# Mutating an antibody Fv against a heavy-metal-associated domain

The binder covers a mostly helical surface, plus a short stretch of loop, on a heavy-metal-associated domain-containing protein from an Ignavibacteria bacterium. This patch mixes nonpolar side chains with lysines, a histidine and a glutamate. All structures and binding effects here are computed, not measured.

Target sequence: MTNKYKVTGMTCSHCVAMVQKTLSGIEGLESVIVTLDPPEAEIKMNHHIEISILNSILEKAGNYKLEESENSNSKECAD

Starting Fv: VH: QVQLVESGGGLVKPGGSLRLSCAASGFTFSKYRMTWIRQAPGQGLEWVSYISQLGRLTYYADSVKGRFTISRDNAKNSLFLQMNSLRVEDTAVYYCARDDIVPGMDVWGQGTTVTVSS VL: DIQMTQSPSSLSASVGDRVTITCRASQSIEFFVNWYQQKPGKAPKLLIYAADKLESGVPSRFSGSGSGTDFTLTISSLQPEDFATYYCQQDTTNIIYTFGQGTRLEIK

Predicted starting complex, target first:
């Protein structure tokens, strides 16, 4: 299954490389693609891994955080 | 305290076998990747093998592929290296290391000595 | 396969000296270089990760720099306890690691 997450805290290509390497080291992630513009991670998982688990590992690498990208339009469409 | 302790080294003839063990304590073993590194007498460090957190992925240096098998038992906080068809060039101190994705190999054991000699 | 070439292979220096050790990768590894210190009869100790980040508990006289293929470890003011062999190590893939040949530092 493939999930897309917003990534906060990335400001440069070095940050992207660090997030990419950190996520790629997690067992069960088949592929990880991290971009700066837009600041996102696209992750293909062999089985579902909770975002909280991904974030606990990513926290070791720096001030990076994954967020669900769902419902972003509903927040912006509040009138 | 975080600690790794290797054991199982010794003297063995070429073609023989040994099984190394690494006992982990002071941390949640199953959250960490594990690695074997060796150092021949008077030589530098050489990566030998890697095992993922749950043991589903293993990788080997070309020099040992097909002869060595890395495994782990997370219930017993133990890492293993089965070494078969040993050669004189396998003579080294063997270290186990905890492999945190960041910063990397931050905890090492004291090493265990393997001597392959006729 | 990525090869790591260190230089010099050995050097002697006095307490208080600035010491620089270099490491060259056979291809770009971005900034994924670690540095280790190994004292005689002991296991290696991680000093620097991600080219320039200091591991917890490592004295601030140690620093790392570089990106791409060329990396350096610097000791700004050499101390007697810094007698050791130093290794660089590439960590680009999280899976296969390559060490430099090592640099033996002797204190005069």
């Amino acid at each position: 299954m493939t999930n897309k997450y917003k990534v906060t805290g990335m400001t440069c290509s070095h940050c992207v490389a660090m997030v990419q390497k950190t996520l790629s080291g997690i067992e069960g992630l088949e592929s990880v693609i991290v971009t700066l513009d837009p600041p996102e991670a696209e992750i293909k998982m062999n089985h579902h891994i909770e975002i909280s688990i991904l974030n606990s590992i990513l926290e070791k690498a720096g001030n990076y955080k994954l967020e669900e990208s769902e419902n972003s339009n509903s927040k912006e469409c509040a009138d | 305290q975080v600690q790794l302790v290797e054991s199982g080294g010794g003297l063995v003839k070429p073609g023989g076998s040994l099984r190394l063990s690494c006992a982990a304590s002071g941390f949640t073993f199953s959250k960490y990747r594990m690695t074997w590194i060796r150092q021949a007498p008077g030589q530098g460090l050489e990566w030998v093998s890697y095992i993922s957190q749950l043991g589903r992925l293993t990788y080997y240096a070309d020099s040992v592929k097909g002869r060595f098998t890395i495994s782990r038992d997370n219930a017993k906080n133990s890492l293993f290296l089965q070494m078969n068809s040993l050669r004189v060039e396998d003579t080294a101190v063997y270290y186990c290391a905890r492999d945190d994705i960041v910063p990397g190999m931050d905890v090492w054991g004291q090493g265990t000595t393997v001597t392959v000699s006729s | 396969d990525i090869q790591m070439t260190q230089s010099p292979s050995s050097l002697s220096a006095s307490v208080g000296d600035r010491v620089t050790i270099t490491c060259r990768a056979s291809q770009s590894i971005e900034f994924f270089v670690n540095w280790y210190q190994q004292k005689p009869g002991k296991a290696p100790k991680l000093l620097i990760y991600a080219a320039d980040k200091l591991e917890s508990g490592v004295p601030s006289r140690f620093s790392g720099s570089g990106s791409g293929t060329d990396f350096t470890l610097t000791i700004s003011s050499l101390q007697p306890e810094d007698f050791a062999t130093y290794y660089c190590q590439q960590d680009t893939t999280n899976i296969i690691y390559t060490f430099g040949q090592g640099t033996r530092l002797e204190i005069k």

Numbering is sequential along each chain. Binder residues are marked heavy or light, and all others belong to the target.

## Heavy p.Pro103Glu

Problem: What does heavy p.Pro103Glu, in CDR-H3, do to the starting design?

Solution: It is expected to help. Proline has no lasting target contact, whereas glutamate grazes Lys60, so attraction between opposite charges may contribute. This candidate becomes the current lead.

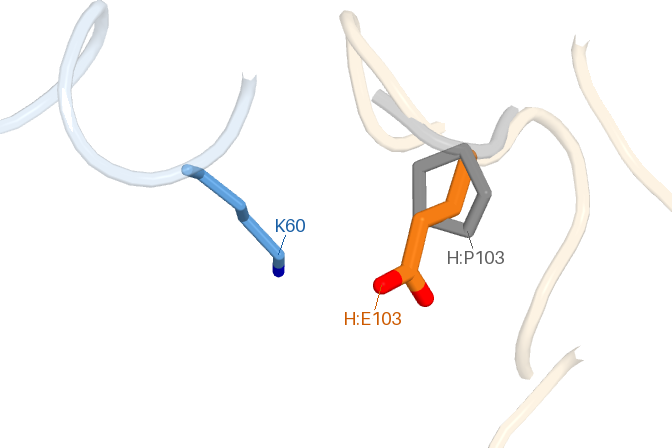
Heavy p.Pro103Glu beside Lys60, with the old side chain gray, the new one orange and the target blue. Each close-up shows one of several predicted models, with close polar atoms joined by dashes; some don't hold up in repeat predictions, and the text doesn't count them.

## Heavy p.Asp100Tyr and light p.Asn94Glu

Problem: How does the current lead fare with heavy p.Asp100Tyr in CDR-H3 and light p.Asn94Glu in CDR-L3?

Solution: Binding is predicted to weaken greatly, and neither mutation is kept. Tyrosine rests against Ile57 and Lys60 but cannot keep aspartate's salt bridge to Lys60. Light Glu94 loses asparagine's hydrogen bonds to Lys21 and makes no lasting contact, despite its complementary charge.

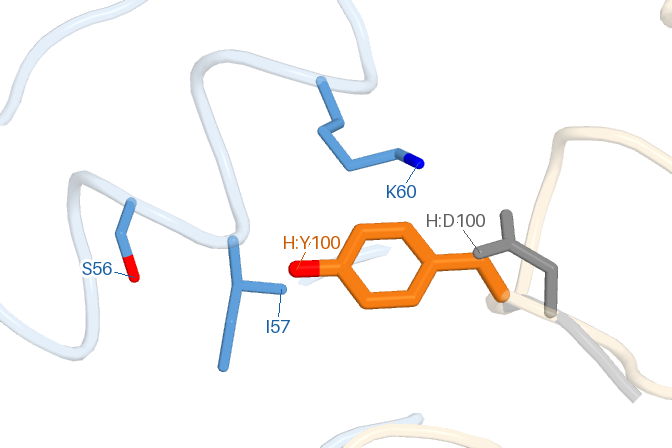
Heavy p.Asp100Tyr with target Ser56, Ile57 and Lys60.

## Heavy p.Tyr32His, heavy p.Glu103Asp and light p.Asp91His

Problem: What follows from combining heavy p.Tyr32His (CDR-H1), heavy p.Glu103Asp (CDR-H3) and light p.Asp91His (CDR-L3)?

Solution: The predicted effect is neutral, so the current lead stays. Both heavy positions lose their faint contact with Lys60. Light His91 hydrogen-bonds to Lys21 in place of a salt bridge, and light Thr93 meets that lysine as light Asn94 lets go. These new contacts may offset the losses.

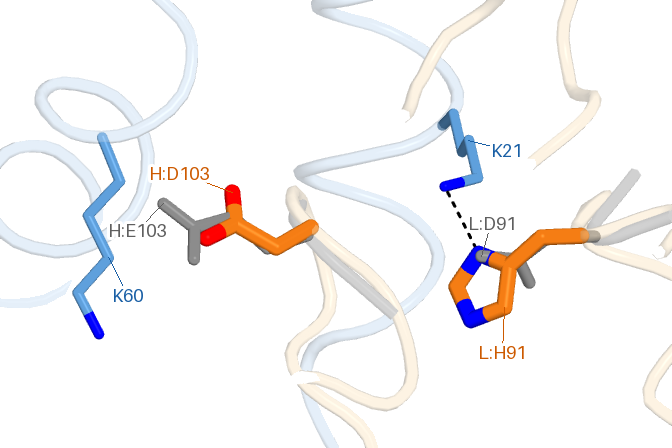
Light p.Asp91His and heavy p.Glu103Asp with target Lys21 and Lys60.

## Heavy p.Asp100Tyr

Problem: What does heavy p.Asp100Tyr do alone?

Solution: It is expected to hurt and is dropped. Tyrosine gains packing and a hydrogen bond at Ile57, but these apparently do not repay the lost salt bridge to Lys60. The penalty is milder than with light p.Asn94Glu alongside, suggesting that mutation adds its own cost.

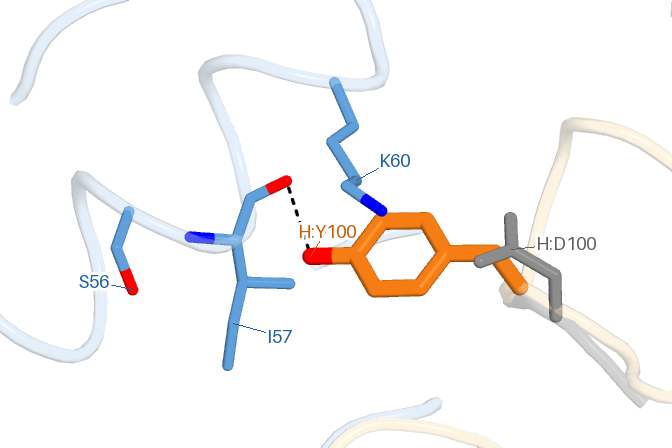
Heavy p.Asp100Tyr near target Ser56, Ile57 and Lys60.

## Heavy p.Asp100Glu, heavy p.Val102Met and light p.Phe32Val

Problem: What happens with heavy p.Asp100Glu and p.Val102Met in CDR-H3, plus light p.Phe32Val in CDR-L1?

Solution: The predicted effect is strongly negative, and the current lead stands. Beforehand, heavy Asp100 pairs with Lys60, heavy Val102 lies against Lys60 and Ala61, and light Phe32 covers Ala17, Met18 and Lys21. The candidate cannot be placed reliably on the target, so its contacts cannot explain the loss.

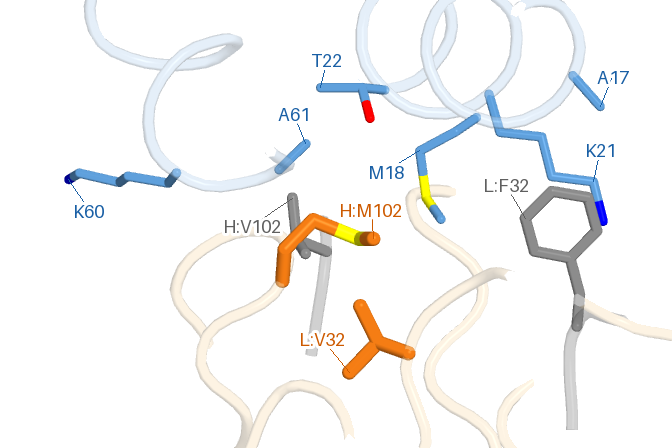
Heavy p.Val102Met and light p.Phe32Val with target Ala17, Met18, Lys21, Thr22, Lys60 and Ala61.

## Heavy p.Arg56Gly, heavy p.Leu57Asn and light p.Phe31Met

Problem: How do heavy p.Arg56Gly and p.Leu57Asn in CDR-H2 fare with light p.Phe31Met in CDR-L1?

Solution: They are predicted to strengthen binding, and all enter the current lead. Glycine gives up arginine's packing against Glu27 but keeps the backbone hydrogen bond, while heavy position 57 still only brushes Glu27. Methionine retains contact with His14 and Met18 but not Ala17. These contacts do not explain the gain.

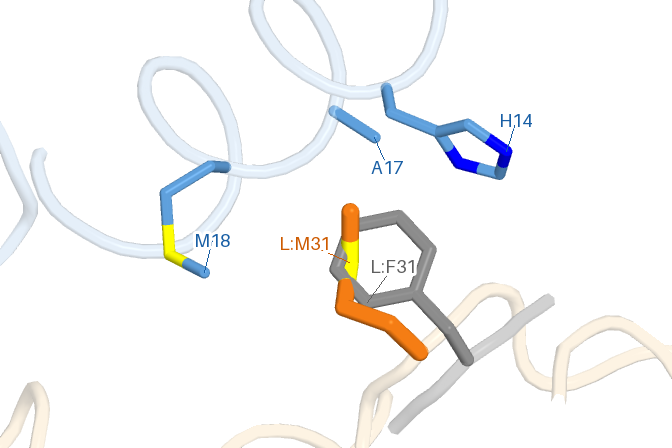
Light p.Phe31Met with target His14, Ala17 and Met18.

## Heavy p.Ile101Tyr

Problem: What is the effect of heavy p.Ile101Tyr in CDR-H3?

Solution: It is expected to hurt badly and is not kept. Isoleucine nestles against Thr22, Gly25 and Ile26. Tyrosine keeps Gly25 and the backbone hydrogen bond to Lys21, but trades Thr22 and Ile26 for Ile57. The ring probably fits poorly where helix meets loop.

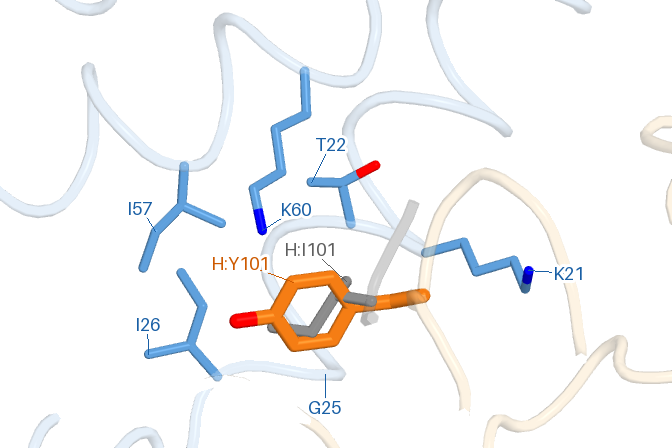
Heavy p.Ile101Tyr with target Lys21, Thr22, Gly25, Ile26, Ile57 and Lys60.

## Heavy p.Leu54Tyr

Problem: What does heavy p.Leu54Tyr do in CDR-H2?

Solution: Predicted binding is about the same, and leucine stays. Both residues lean on Glu27 and hydrogen-bond to it through their backbone, so the ring seems to add little.

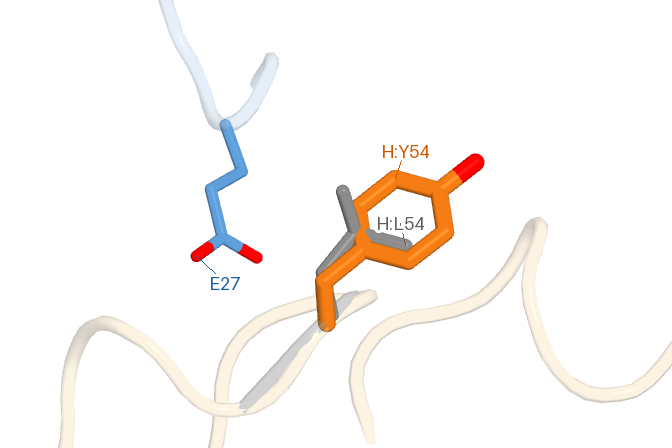
Heavy p.Leu54Tyr beside target Glu27.

## Light p.Thr92Asp

Problem: How does light p.Thr92Asp in CDR-L3 fare?

Solution: It is expected to make little difference and is not adopted. Threonine only skims Lys21, and aspartate forms no lasting contact, which suggests a peripheral position. Light Asn94 also loses its packing against Gly25.

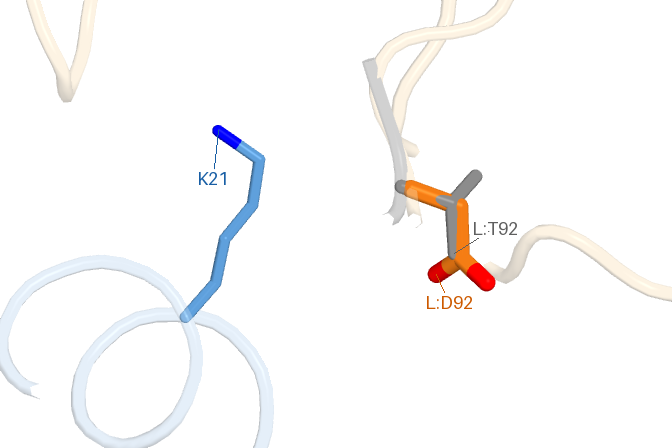
Light p.Thr92Asp beside target Lys21.

## Heavy p.Arg33Lys, light p.Phe32Leu and light p.Asp91Glu

Problem: What comes of heavy p.Arg33Lys in CDR-H1 together with light p.Phe32Leu and p.Asp91Glu?

Solution: The predicted effect is negative, so none is kept. Lysine avoids arginine's close approach to the like-charged Lys21, leucine touches the same residues as phenylalanine, and glutamate preserves the Lys21 salt bridge. Light Asn94 loses a hydrogen bond to Lys21, but other contacts appear, leaving the cause unclear.

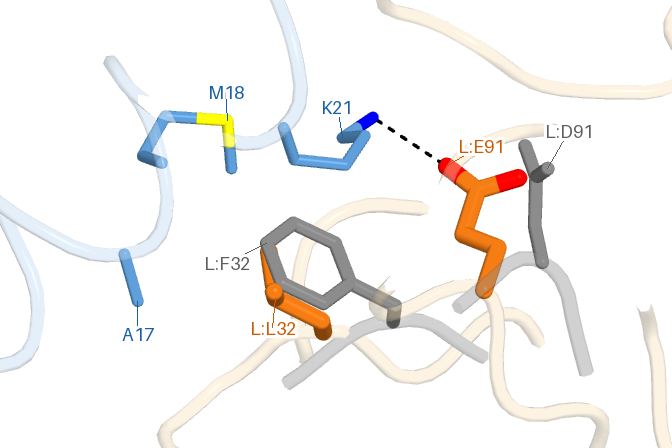
Light p.Phe32Leu and p.Asp91Glu with target Ala17, Met18 and Lys21.

## Heavy p.Gln53Lys and p.Gly55Asn

Problem: What do heavy p.Gln53Lys and p.Gly55Asn do in CDR-H2?

Solution: They are predicted to weaken binding sharply and are dropped. Lysine loses glutamine's hydrogen bond to the Gly25 backbone. Asparagine gains hydrogen bonds to Glu27, but heavy Gly56 loses its own and heavy Ser52 stops packing there. The loop's fit around Glu27 appears disturbed.

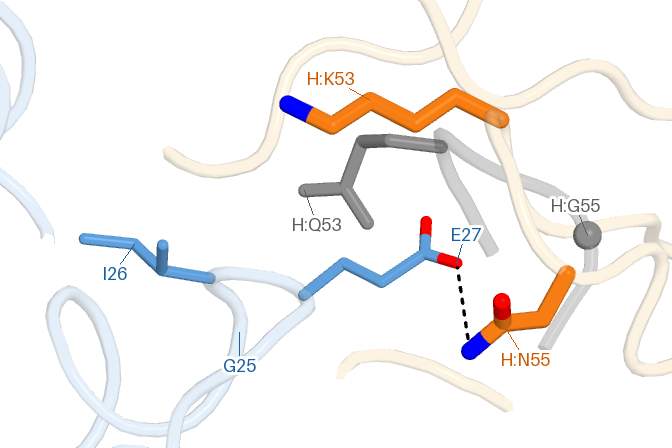
Heavy p.Gln53Lys and p.Gly55Asn with target Gly25, Ile26 and Glu27.

## Heavy p.Gly56Lys, light p.Phe32Val and light p.Asn94His

Problem: How does heavy p.Gly56Lys fare alongside light p.Phe32Val and p.Asn94His?

Solution: The set is expected to hurt greatly, and the current lead remains. Lysine touches Glu27 without glycine's backbone hydrogen bond. Valine loses Ala17 and Met18 and scarcely reaches Lys21, while histidine gives up asparagine's hydrogen bonds to Lys21 and merely grazes Ser24. Any of these losses could contribute.

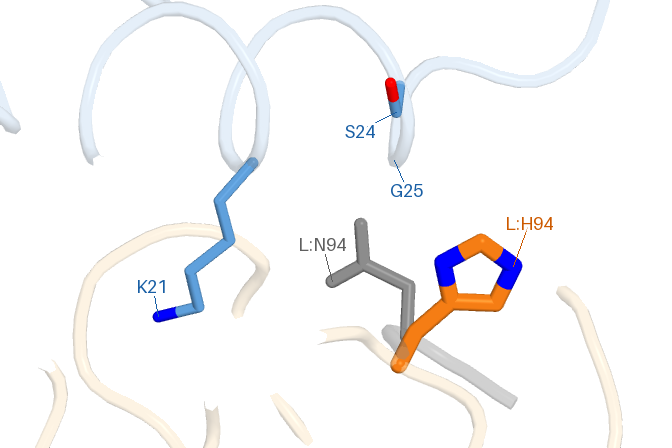
Light p.Asn94His with target Lys21, Ser24 and Gly25.

## Heavy p.Gly56Arg, heavy p.Glu103Pro and light p.Met31Phe

Problem: What if heavy p.Gly56Arg, heavy p.Glu103Pro and light p.Met31Phe bring back the starting residues?

Solution: Binding is predicted to weaken, so the reversions are discarded. Arginine forms a salt bridge with Glu27 and phenylalanine regains Ala17, while proline loses the faint Lys60 contact. That loss may matter, since glutamate alone is predicted to outperform proline in the starting design.

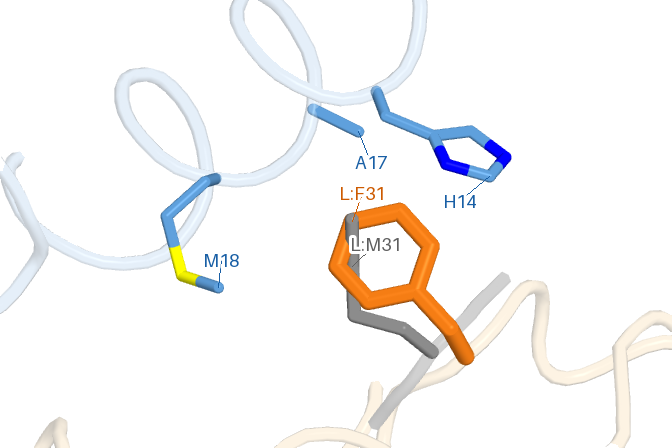
Light p.Met31Phe with target His14, Ala17 and Met18.

## Heavy p.Gln53Glu and p.Gly55Arg

Problem: What results from heavy p.Gln53Glu and p.Gly55Arg?

Solution: The predicted effect is negative, and neither is kept. Glutamate loses the Gly25 hydrogen bond and puts a like charge near Glu27. Arginine contacts Glu27, but heavy Ser52 packing and the heavy Gly56 hydrogen bond vanish again. A side chain at heavy position 55 may crowd the loop, though no candidate isolates this.

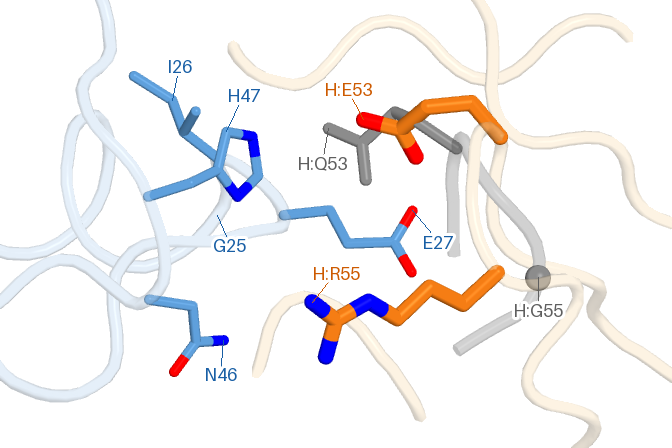
Heavy p.Gln53Glu and p.Gly55Arg with target Gly25, Ile26, Glu27, Asn46 and His47.

## Light p.Glu30Ile and p.Ile95Gly

Problem: What do light p.Glu30Ile in CDR-L1 and light p.Ile95Gly in CDR-L3 do together?

Solution: They are expected to help, and both join the current lead. Glutamate only brushes Ala17, whereas isoleucine settles against His14 and Ala17, plausibly a better match for this helix face. Light position 95 has no lasting target contact either way, but an effect on loop shape is possible. Light Asn94 loses a hydrogen bond to Lys21.

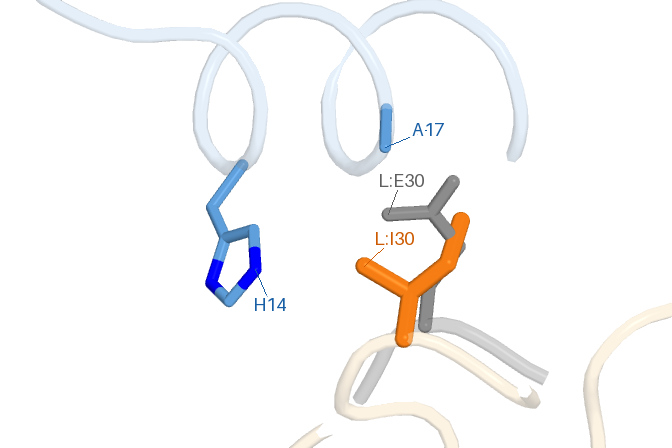
Light p.Glu30Ile with target His14 and Ala17.

## Light p.Thr92Leu

Problem: What is the effect of light p.Thr92Leu?

Solution: Predicted binding is essentially unchanged, and threonine stays. Both side chains only skim Lys21. Heavy Ile101 loses its backbone hydrogen bond to Lys21, perhaps offset by heavy Arg33 no longer lying close to that positive charge.

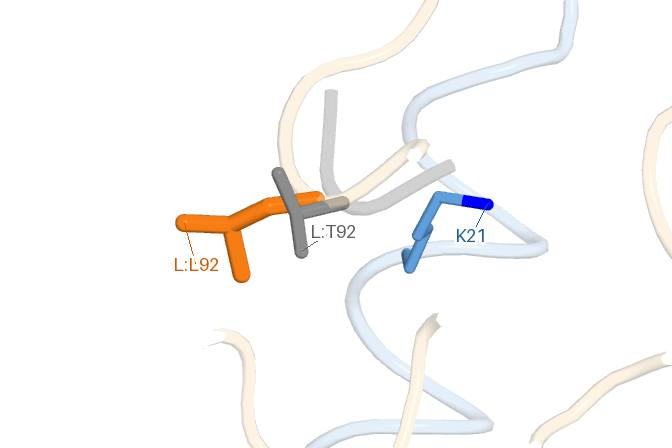
Light p.Thr92Leu beside target Lys21.

## What this target wants from a binder

The best design carries heavy p.Arg56Gly, p.Leu57Asn and p.Pro103Glu with light p.Glu30Ile, p.Phe31Met and p.Ile95Gly. Its interface is modelled with confidence, and it is predicted to bind far better than the start.

Final Fv: VH: QVQLVESGGGLVKPGGSLRLSCAASGFTFSKYRMTWIRQAPGQGLEWVSYISQLGGNTYYADSVKGRFTISRDNAKNSLFLQMNSLRVEDTAVYYCARDDIVEGMDVWGQGTTVTVSS VL: DIQMTQSPSSLSASVGDRVTITCRASQSIIMFVNWYQQKPGKAPKLLIYAADKLESGVPSRFSGSGSGTDFTLTISSLQPEDFATYYCQQDTTNGIYTFGQGTRLEIK

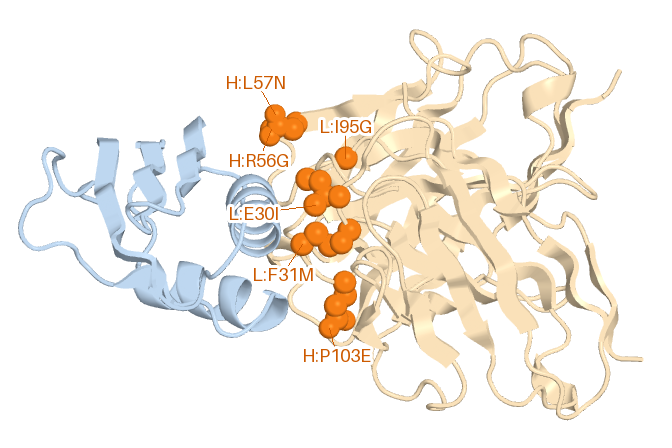
The final complex, with the target pale blue, the binder pale orange and side chains that differ from the start as orange spheres.

In CDR-H3, the predictions favor aspartate at heavy position 100 and an acidic residue at 103, near Lys60. Between them, nonpolar heavy Ile101 fits against Thr22, Gly25 and Ile26, and heavy Val102 meets Lys60 and Ala61. Tyrosine is disfavored at heavy positions 100 and 101.

Over His14, Ala17 and Met18, they favor hydrophobic light Ile30, Met31 and Phe32, with polar light Asp91 and Asn94 beside Lys21. Around Glu27, they favor hydrogen bonds from heavy Ser52 and the CDR-H2 backbone, with heavy Gln53, Gly55 and Gly56 in place. The mutations behind these preferences come in groups, so individual contributions remain uncertain.

Heavy position 54 and light position 92 tolerate the substitutions tried. The predictions argue against combinations that shrink light Phe32, replace light Asn94, or replace heavy Gln53 and Gly55 together.